Fitting a minibinder to a SUKH-1 protein

How does a small helical protein grip a surface that mixes acidic side chains, exposed greasy patches and a loop of bare glycines? Carboxylates are costly to pull out of water, hydrocarbon is best buried, and glycine offers only backbone. That is the problem posed by this target, an SMI1/KNR4 family (SUKH-1) protein from Eubacteriales. Every structure and binding effect here is computed, not measured.

The target sequence: MWAKFDFNDPYEGEIIESINNIPIPVEYIDFMKKHNGGEGDTGKSWLLLYPFEELVEINEDYQEYLKDGFIIGSNGGGELFGINGDGKYFIVPDIVEEEYLTVIGNSIENLPEDINRYWSNQ

The starting 87-residue minibinder: MKELIELFEKMLKAKDPEARRELIKEYFKKYKELLEKAETKEEKKEVIKENRKAMAKAFKESGGKMAYEEFLEVRKEFGKELNEILQ

Co-folded model of the target and the binder:
Amino acid sequence: MWAKFDFNDPYEGEIIESINNIPIPVEYIDFMKKHNGGEGDTGKSWLLLYPFEELVEINEDYQEYLKDGFIIGSNGGGELFGINGDGKYFIVPDIVEEEYLTVIGNSIENLPEDINRYWSNQ
Amino acid sequence: MKELIELFEKMLKAKDPEARRELIKEYFKKYKELLEKAETKEEKKEVIKENRKAMAKAFKESGGKMAYEEFLEVRKEFGKELNEILQ
Repeated sequence: MWAKFDFNDPYEGEIIESINNIPIPVEYIDFMKKHNGGEGDTGKSWLLLYPFEELVEINEDYQEYLKDGFIIGSNGGGELFGINGDGKYFIVPDIVEEEYLTVIGNSIENLPEDINRYWSNQ
Repeated sequence: MKELIELFEKMLKAKDPEARRELIKEYFKKYKELLEKAETKEEKKEVIKENRKAMAKAFKESGGKMAYEEFLEVRKEFGKELNEILQ
């Protein structure tokens, strides 16, 4: 649940619809229009969601290694979070390679709970 | 931040697995130290963002190859400590 998350102000800039030719889910765009990222505690993990306008530059770093997804955030402790071409949410080590991705969920609304479930099963 | 980059570069060049593992431990200890020294949320976020950039650059320069399994093993050892600092 996002209840204690420290959100940035709504995103009011240009809306892009894809990163590295991967569609950005409409639900994610709608979320960022209300909350342009931020940081907080999911319960078992810290989570930083990057502002929408930073995503293109951030993902230039990973486009050679991540062909079916893009990065949206970090836990500050060695993992990144992202969205794949099927609109699913994943976790991956900071040293990003597709073979080490783990899909953890399918909606931004559930992301904190999905992160907690991932760490409970590790 | 200079010390983190130097440790990362040494990790990439190390050929001996045990030496490499020790360098990875030094990297995480230094990263933890920088996070602990950060006095504000904004300073912590900056450390996290700069660390991400440094790792991504070093990985690209290595040709996308490094001792991935060794890194993950050490990362697991530091996971709880890093989460505690950020909370």

Each round mutates the template, the best binder design so far, and is compared with it.

Round 1 combines p.Lys60Glu and p.Tyr68Phe. Binder Lys60 forms a salt bridge with target Asp61 and touches Glu60 and Tyr65, while binder Tyr68 lies against target Pro93, Ile95 and Tyr100, hydrogen bonding to the Ile95 backbone. Modeling suggests a large loss of affinity, with no dependable complex. Placing an acid beside acids may be responsible, though the lost hydroxyl could contribute.

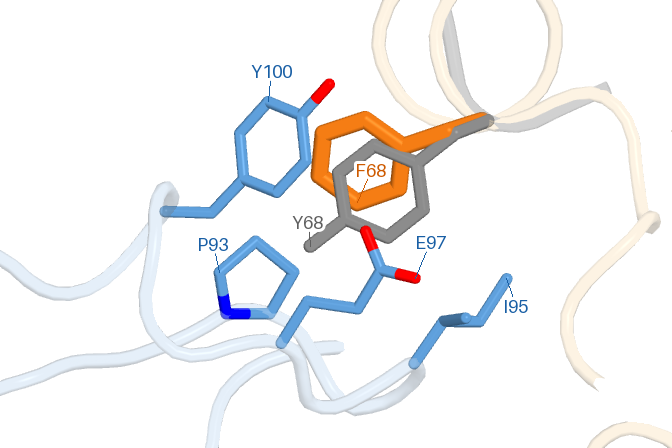
p.Tyr68Phe overlaid on the template's pose near target Pro93, Ile95, Glu97 and Tyr100, with the old side chain gray, the new one orange and target residues blue. Dashes in these pictures mark polar contacts in a single prediction; the description keeps to bonds found in a majority of the models.

Round 2 tries p.Tyr31Ala. The tyrosine covers target Gly76 and hydrogen bonds to its backbone. Swapping in alanine is predicted to leave a much weaker binder, with no settled placement. A methyl group presumably cannot replace the ring's reach or its hydroxyl.

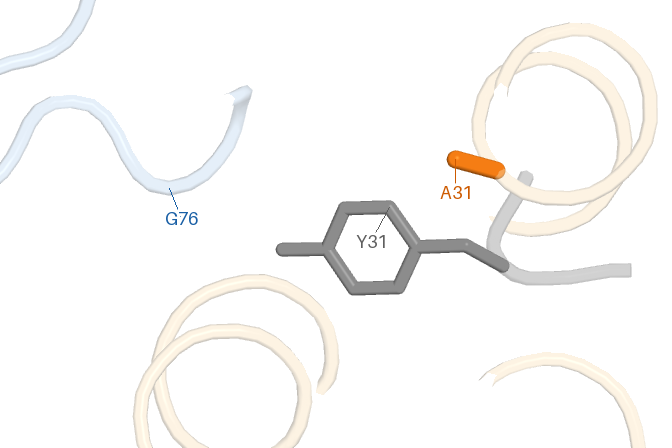
p.Tyr31Ala beside target Gly76.

Round 3 makes p.Lys60Pro, replacing the partner of target Asp61. The variant looks like a worse binder in the model. Proline only grazes target Tyr65, although binder Asn83 gains a hydrogen bond to the target's Lys44 backbone. The missing salt bridge and proline's strain on a helix are both plausible causes.

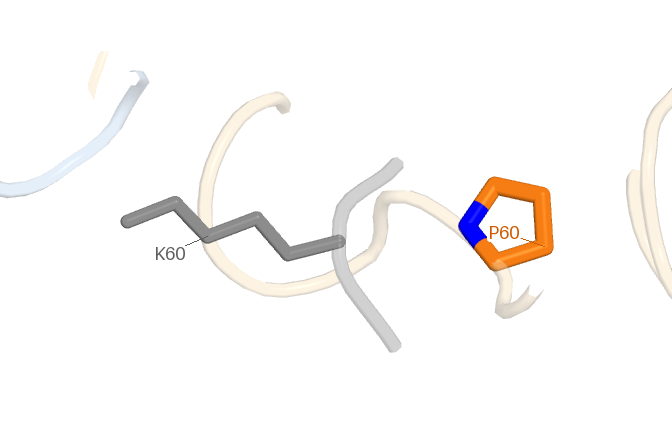
p.Lys60Pro with the old binder overlaid on the new pose and no target residue close enough to draw.

Round 4 brings p.Ala56Tyr, p.Leu82Tyr and p.Gln87Ile. On the target, the alanine rests against Asp61 and Tyr62, the leucine meets Gly77, and the glutamine skims the region around Trp46. Here is the computed call: binding is sharply down, and the docking is uncertain. A ring may not fit in alanine's space, but no mutation is tested separately.

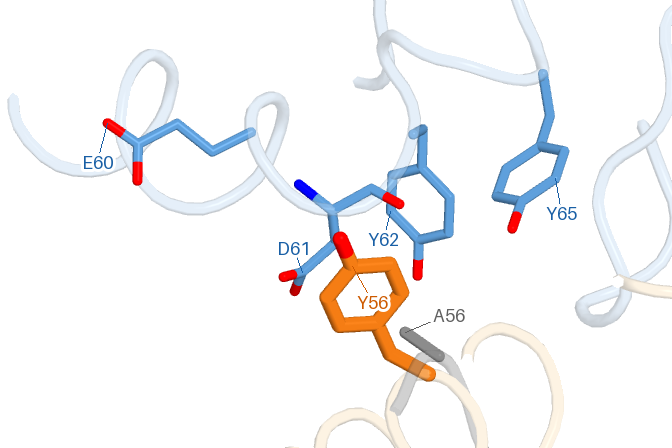
p.Ala56Tyr overlaid on the template's pose near target Glu60, Asp61, Tyr62 and Tyr65.

Round 5 pairs p.Lys60Ala, at the salt bridge to target Asp61, with p.Leu86Met, where leucine sits against target Trp46 and Gly76. There is reason to expect far weaker binding, and no reliable arrangement emerges. Either the lost charge or the floppier methionine could matter.

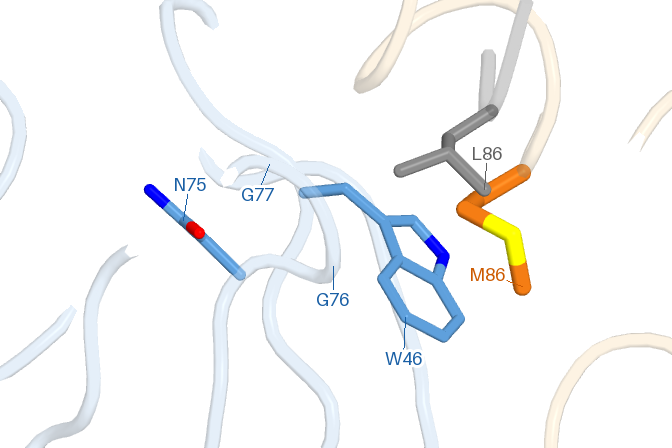
p.Leu86Met near target Trp46, Asn75, Gly76 and Gly77.

Round 6 tests p.Glu69Tyr, at a residue that just brushes target Tyr100. In our computational screen, it is predicted to weaken binding greatly, leaving the complex ill defined. So faint an original contact does not explain the loss.

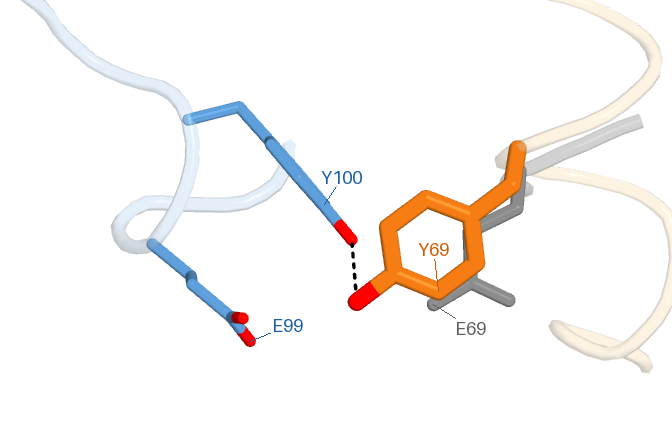
p.Glu69Tyr near target Glu99 and Tyr100.

Round 7 combines p.Tyr31Asn, p.Lys60Tyr and p.Leu86Tyr, whose original residues meet target Gly76, Asp61 and Trp46, respectively. Modeling suggests that the binder loses much of its affinity and any clear position. As with alanine, shortening binder Tyr31 may put the glycine loop out of reach, though the other mutations cloud that reading.

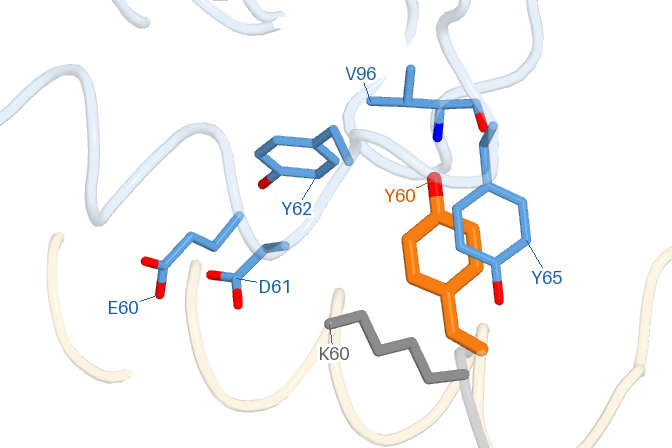
p.Lys60Tyr overlaid on the template's pose near target Glu60, Asp61, Tyr62, Tyr65 and Val96.

Round 8 makes p.Lys45Tyr, p.Arg52Gly and p.Lys60Arg. The first lysine pairs with target Glu39 and touches Trp46. The arginine lies along target Ile58 and Tyr62 and, like the second lysine, pairs with Asp61. Swapping these in is expected to give a far weaker binder. The new tyrosine reaches target Leu48, Tyr50, Pro51 and Glu54, the glycine keeps only a backbone hydrogen bond to Tyr62, and the new arginine meets Glu64, Tyr65 and the Asp61 backbone. These contacts apparently cannot repay the lost packing and original salt bridges.

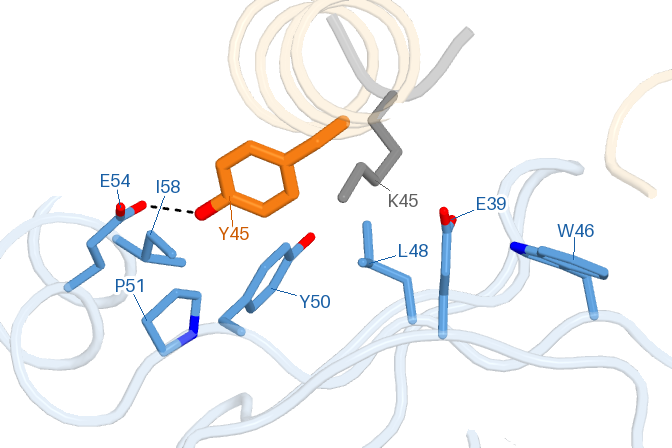
p.Lys45Tyr near target Glu39, Trp46, Leu48, Tyr50, Pro51, Glu54 and Ile58.

Round 9 tries p.Asn51Leu, p.Phe71Leu and p.Leu72Ile. The asparagine hardly reaches target Asp94, the phenylalanine covers Ile95, and the leucine touches Pro93 and Tyr100. This variant looks like a much worse binder, with no trustworthy predicted complex. Perhaps the smaller side chain covers target Ile95 poorly, but the blame cannot be divided.

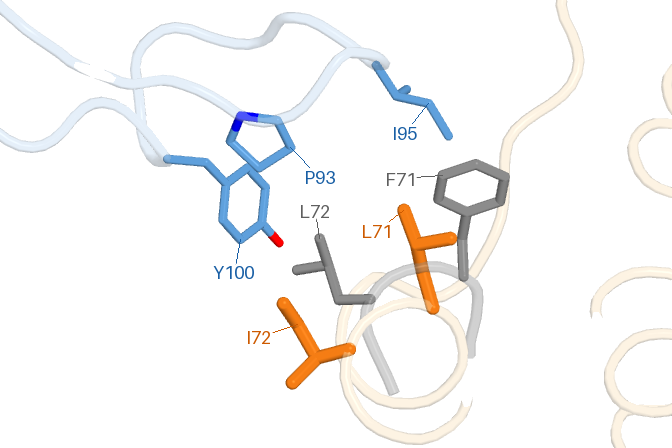
p.Leu72Ile and p.Phe71Leu overlaid on the template's pose near target Pro93, Ile95 and Tyr100.

Round 10 makes p.Tyr68Leu, replacing the ring against target Pro93, Ile95 and Tyr100. The predicted call is that binding is about flat. Leucine touches target Ile95, Glu97 and Tyr100 without the hydrogen bond. Elsewhere, binder Asn83 engages target Lys44 through Trp46, while binder Arg75 lets go of Gly77. Hydrophobic bulk seems sufficient here, but the template stays unchanged.

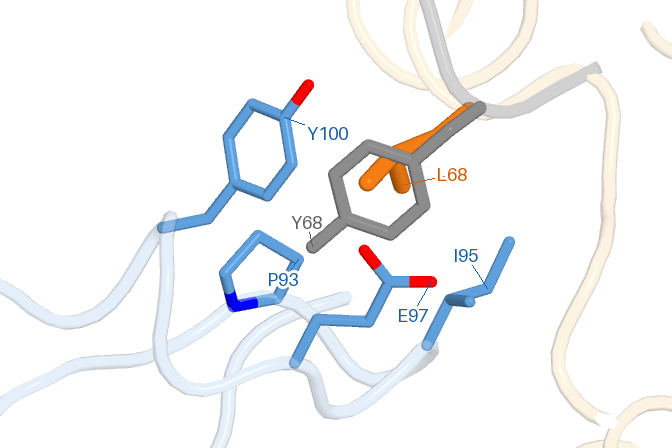
p.Tyr68Leu near target Pro93, Ile95, Glu97 and Tyr100.

Round 11 introduces p.Gly79His in the binder's fourth helix, where glycine makes no steady target contact. There is reason to expect stronger binding. Histidine hydrogen bonds to the target's Lys44 backbone and rests against Ser45 and Trp119. Binder Tyr31 and Phe71 add contacts with the glycine loop, though binder Lys45 loses its salt bridge. The polar ring probably fills a vacant space, and replacing glycine may also steady the helix. This becomes the template.

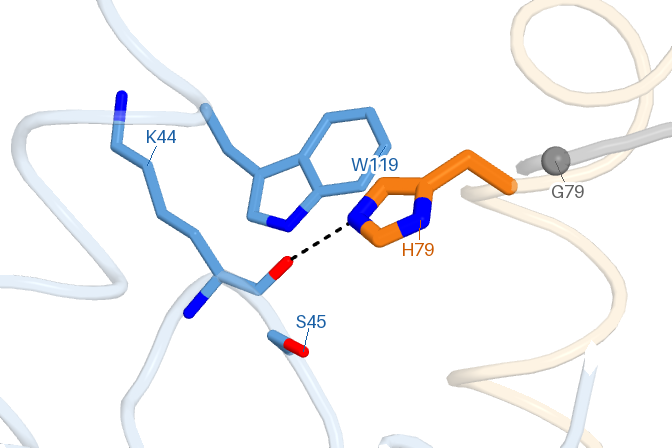
p.Gly79His near target Lys44, Ser45 and Trp119.

Round 12 tests p.Lys76Arg, where lysine lies against target Trp119 and Gln122. Our screen predicts essentially unchanged binding. Arginine keeps those contacts and hydrogen bonds to target Tyr118 and Gln122, perhaps gaining little over bonds to water. The template keeps lysine.

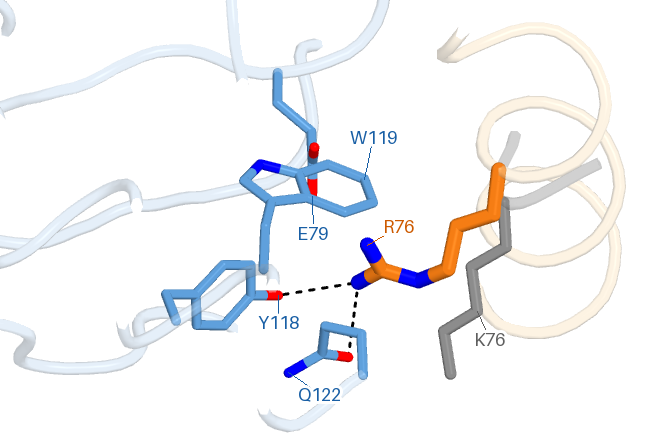
p.Lys76Arg near target Glu79, Tyr118, Trp119 and Gln122.

Round 13 pairs p.Asn51Asp and p.Leu82Arg, at residues that only skim target Asp94 and Gly77, respectively. Modeling suggests a steep drop in affinity, with the binder's placement in doubt. Aspartate could repel the neighboring acid, and arginine may be hard to bury beside the loop.

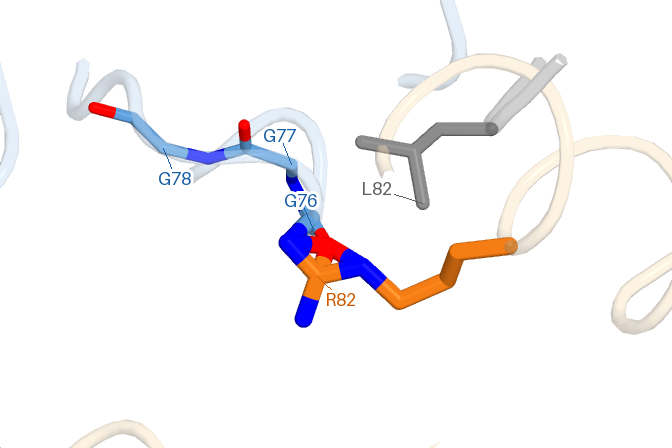
p.Leu82Arg near target Gly76, Gly77 and Gly78.

Round 14 combines p.Lys41Asp and p.Leu86Lys. The lysine now makes only a glancing contact with target Glu39, while the leucine covers Trp46 and Gly76. Swapping both should leave a much weaker binder, according to a prediction that finds no convincing fit. An acid facing an acid and a charge on a greasy patch are both suspects.

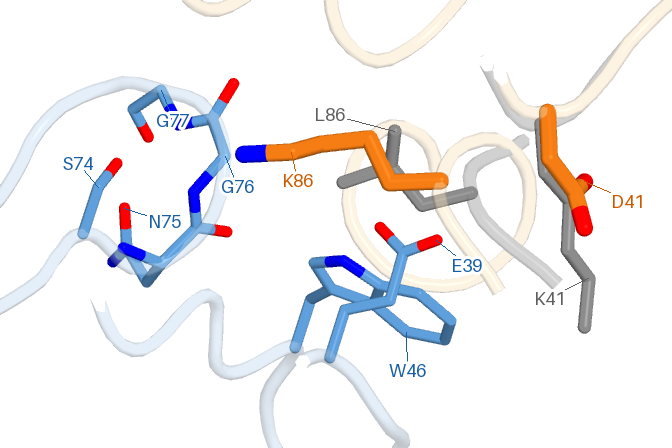
p.Leu86Lys and p.Lys41Asp overlaid on the template's pose near target Glu39, Trp46, Ser74, Asn75, Gly76 and Gly77.

Round 15 makes p.Phe59Gln and p.Leu72Val. The phenylalanine sits against target Tyr65 and Ile95, and the leucine against Pro93. This variant looks like a better binder in the model. Both replacements retain those contacts, and glutamine adds a hydrogen bond to the target's Val96 backbone. Binder Lys45 regains its salt bridge, while some contacts with target Ile95 disappear elsewhere. An amide may suit this partly polar spot, though neither mutation can be credited alone. Both enter the template.

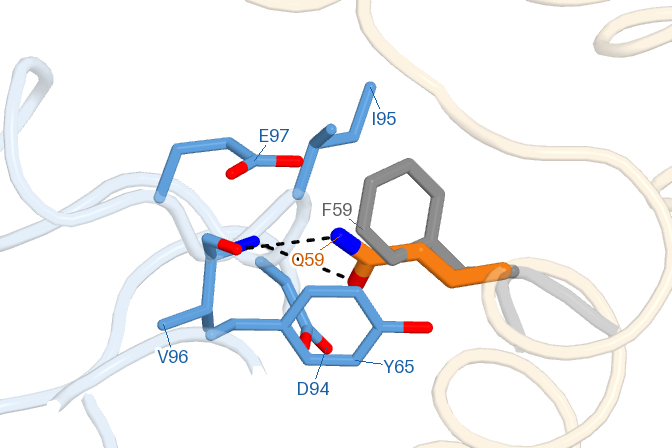
p.Phe59Gln near target Tyr65, Asp94, Ile95, Val96 and Glu97.

Round 16 brings p.Lys45Arg, p.Glu69Val and p.Arg75Met. The lysine pairs with target Glu39, the glutamate has no steady partner, and the arginine lies over target Gly77 and Gly78, hydrogen bonding to the Gly77 backbone. The computed call is roughly flat. The new arginine preserves the salt bridge, valine stays unengaged, and methionine touches target Gly78, Glu79 and Trp119. Added packing may offset the lost hydrogen bond. The template stands.

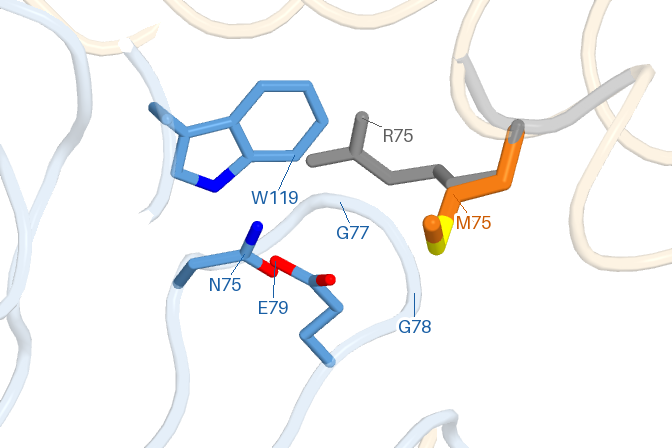
p.Arg75Met near target Asn75, Gly77, Gly78, Glu79 and Trp119.

Round 17 tries p.Lys60Met, where lysine still pairs with target Asp61 and touches Tyr65. There is reason to expect weaker binding. Methionine retains only a backbone hydrogen bond to target Tyr65. Since it is similar in length and comfortable in helices, the missing charge is the likely cause.

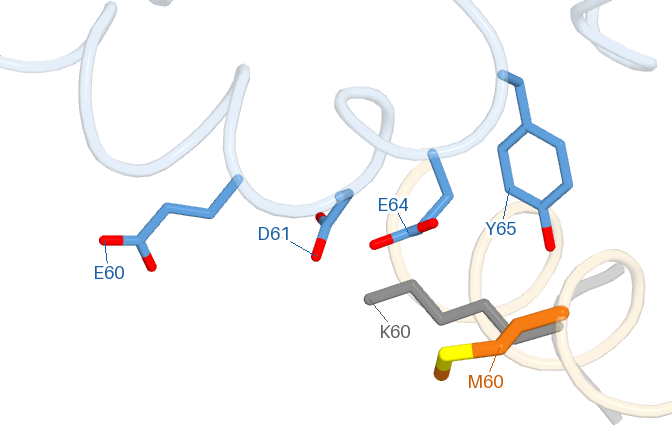
p.Lys60Met near target Glu60, Asp61, Glu64 and Tyr65.

Round 18 combines p.Met55Leu, p.Tyr68Leu and p.Phe71Tyr. On the target, the methionine touches Asp94 and Ile95, the tyrosine Pro93 and Tyr100, and the phenylalanine Gly78, Asp94 and Ile95. In our screen, the combination is predicted to strengthen binding. Binder Leu55 keeps the same partners, and Leu68 spans target Pro93, Ile95, Glu97 and Tyr100. Binder Tyr71 hydrogen bonds to target Asp94, while binder Leu12 and Met66 close around Ile95. Better enclosure and the new hydroxyl could both help. Although p.Tyr68Leu was neutral on an earlier template, the individual contributions here are unknown. All three are kept.

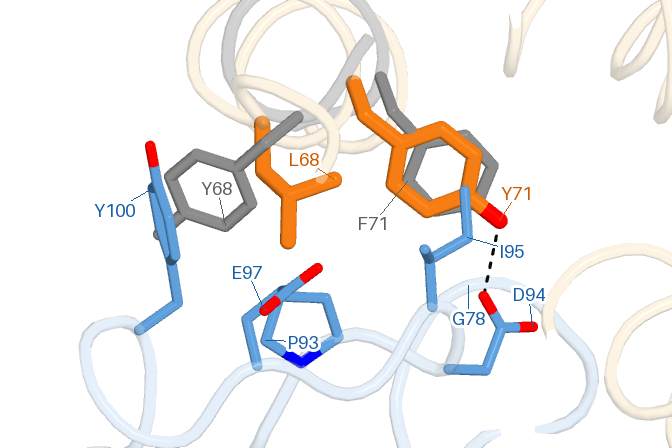
p.Phe71Tyr and p.Tyr68Leu near target Gly78, Pro93, Asp94, Ile95, Glu97 and Tyr100.

That design is the overall best, carrying p.Met55Leu, p.Phe59Gln, p.Tyr68Leu, p.Phe71Tyr, p.Leu72Val and p.Gly79His. It has a confidently modeled interface and is predicted to bind far better than the start.

Its sequence: MKELIELFEKMLKAKDPEARRELIKEYFKKYKELLEKAETKEEKKEVIKENRKALAKAQKESGGKMALEEYVEVRKEFHKELNEILQ

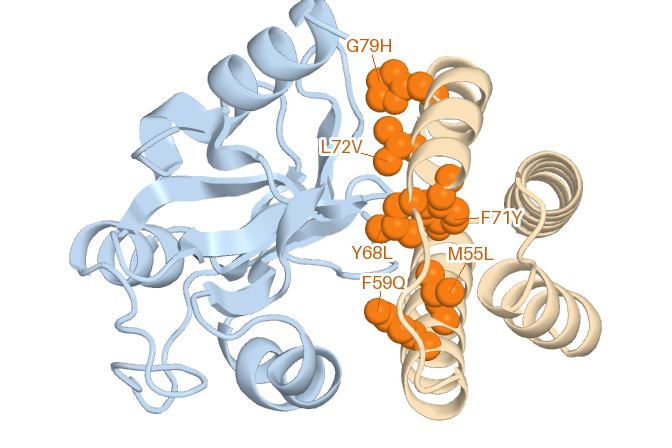
The final complex, with the target pale blue, the binder pale orange and side chains that differ from the start as orange spheres.

The predictions favor a hydrophobic collar around target Ile95, including binder Leu55, Met66 and Leu68, edged by Gln59 and Tyr71, whose polar tips can reach target Val96 and Asp94. At the glycine loop they favor binder Tyr31, with its reach and hydroxyl, and Leu86 against neighboring target Trp46, although that leucine was only changed alongside other residues. The clearest single gain is binder His79, a polar ring between the target's Lys44 backbone and Trp119.

Toward target Glu39 and Asp61, the models favor positive side chains at binder positions 45, 52 and 60. Every variant replacing Lys60 fares worse, though its salt bridge is absent from the final model. Binder positions 75 and 76 seem more forgiving. The predictions argue against shortening Tyr31, putting proline at 60 or placing tyrosine at 69, and, more tentatively, against bulk at 56, new acids facing the target's acids, and charges beside its glycine loop at binder positions 82 and 86.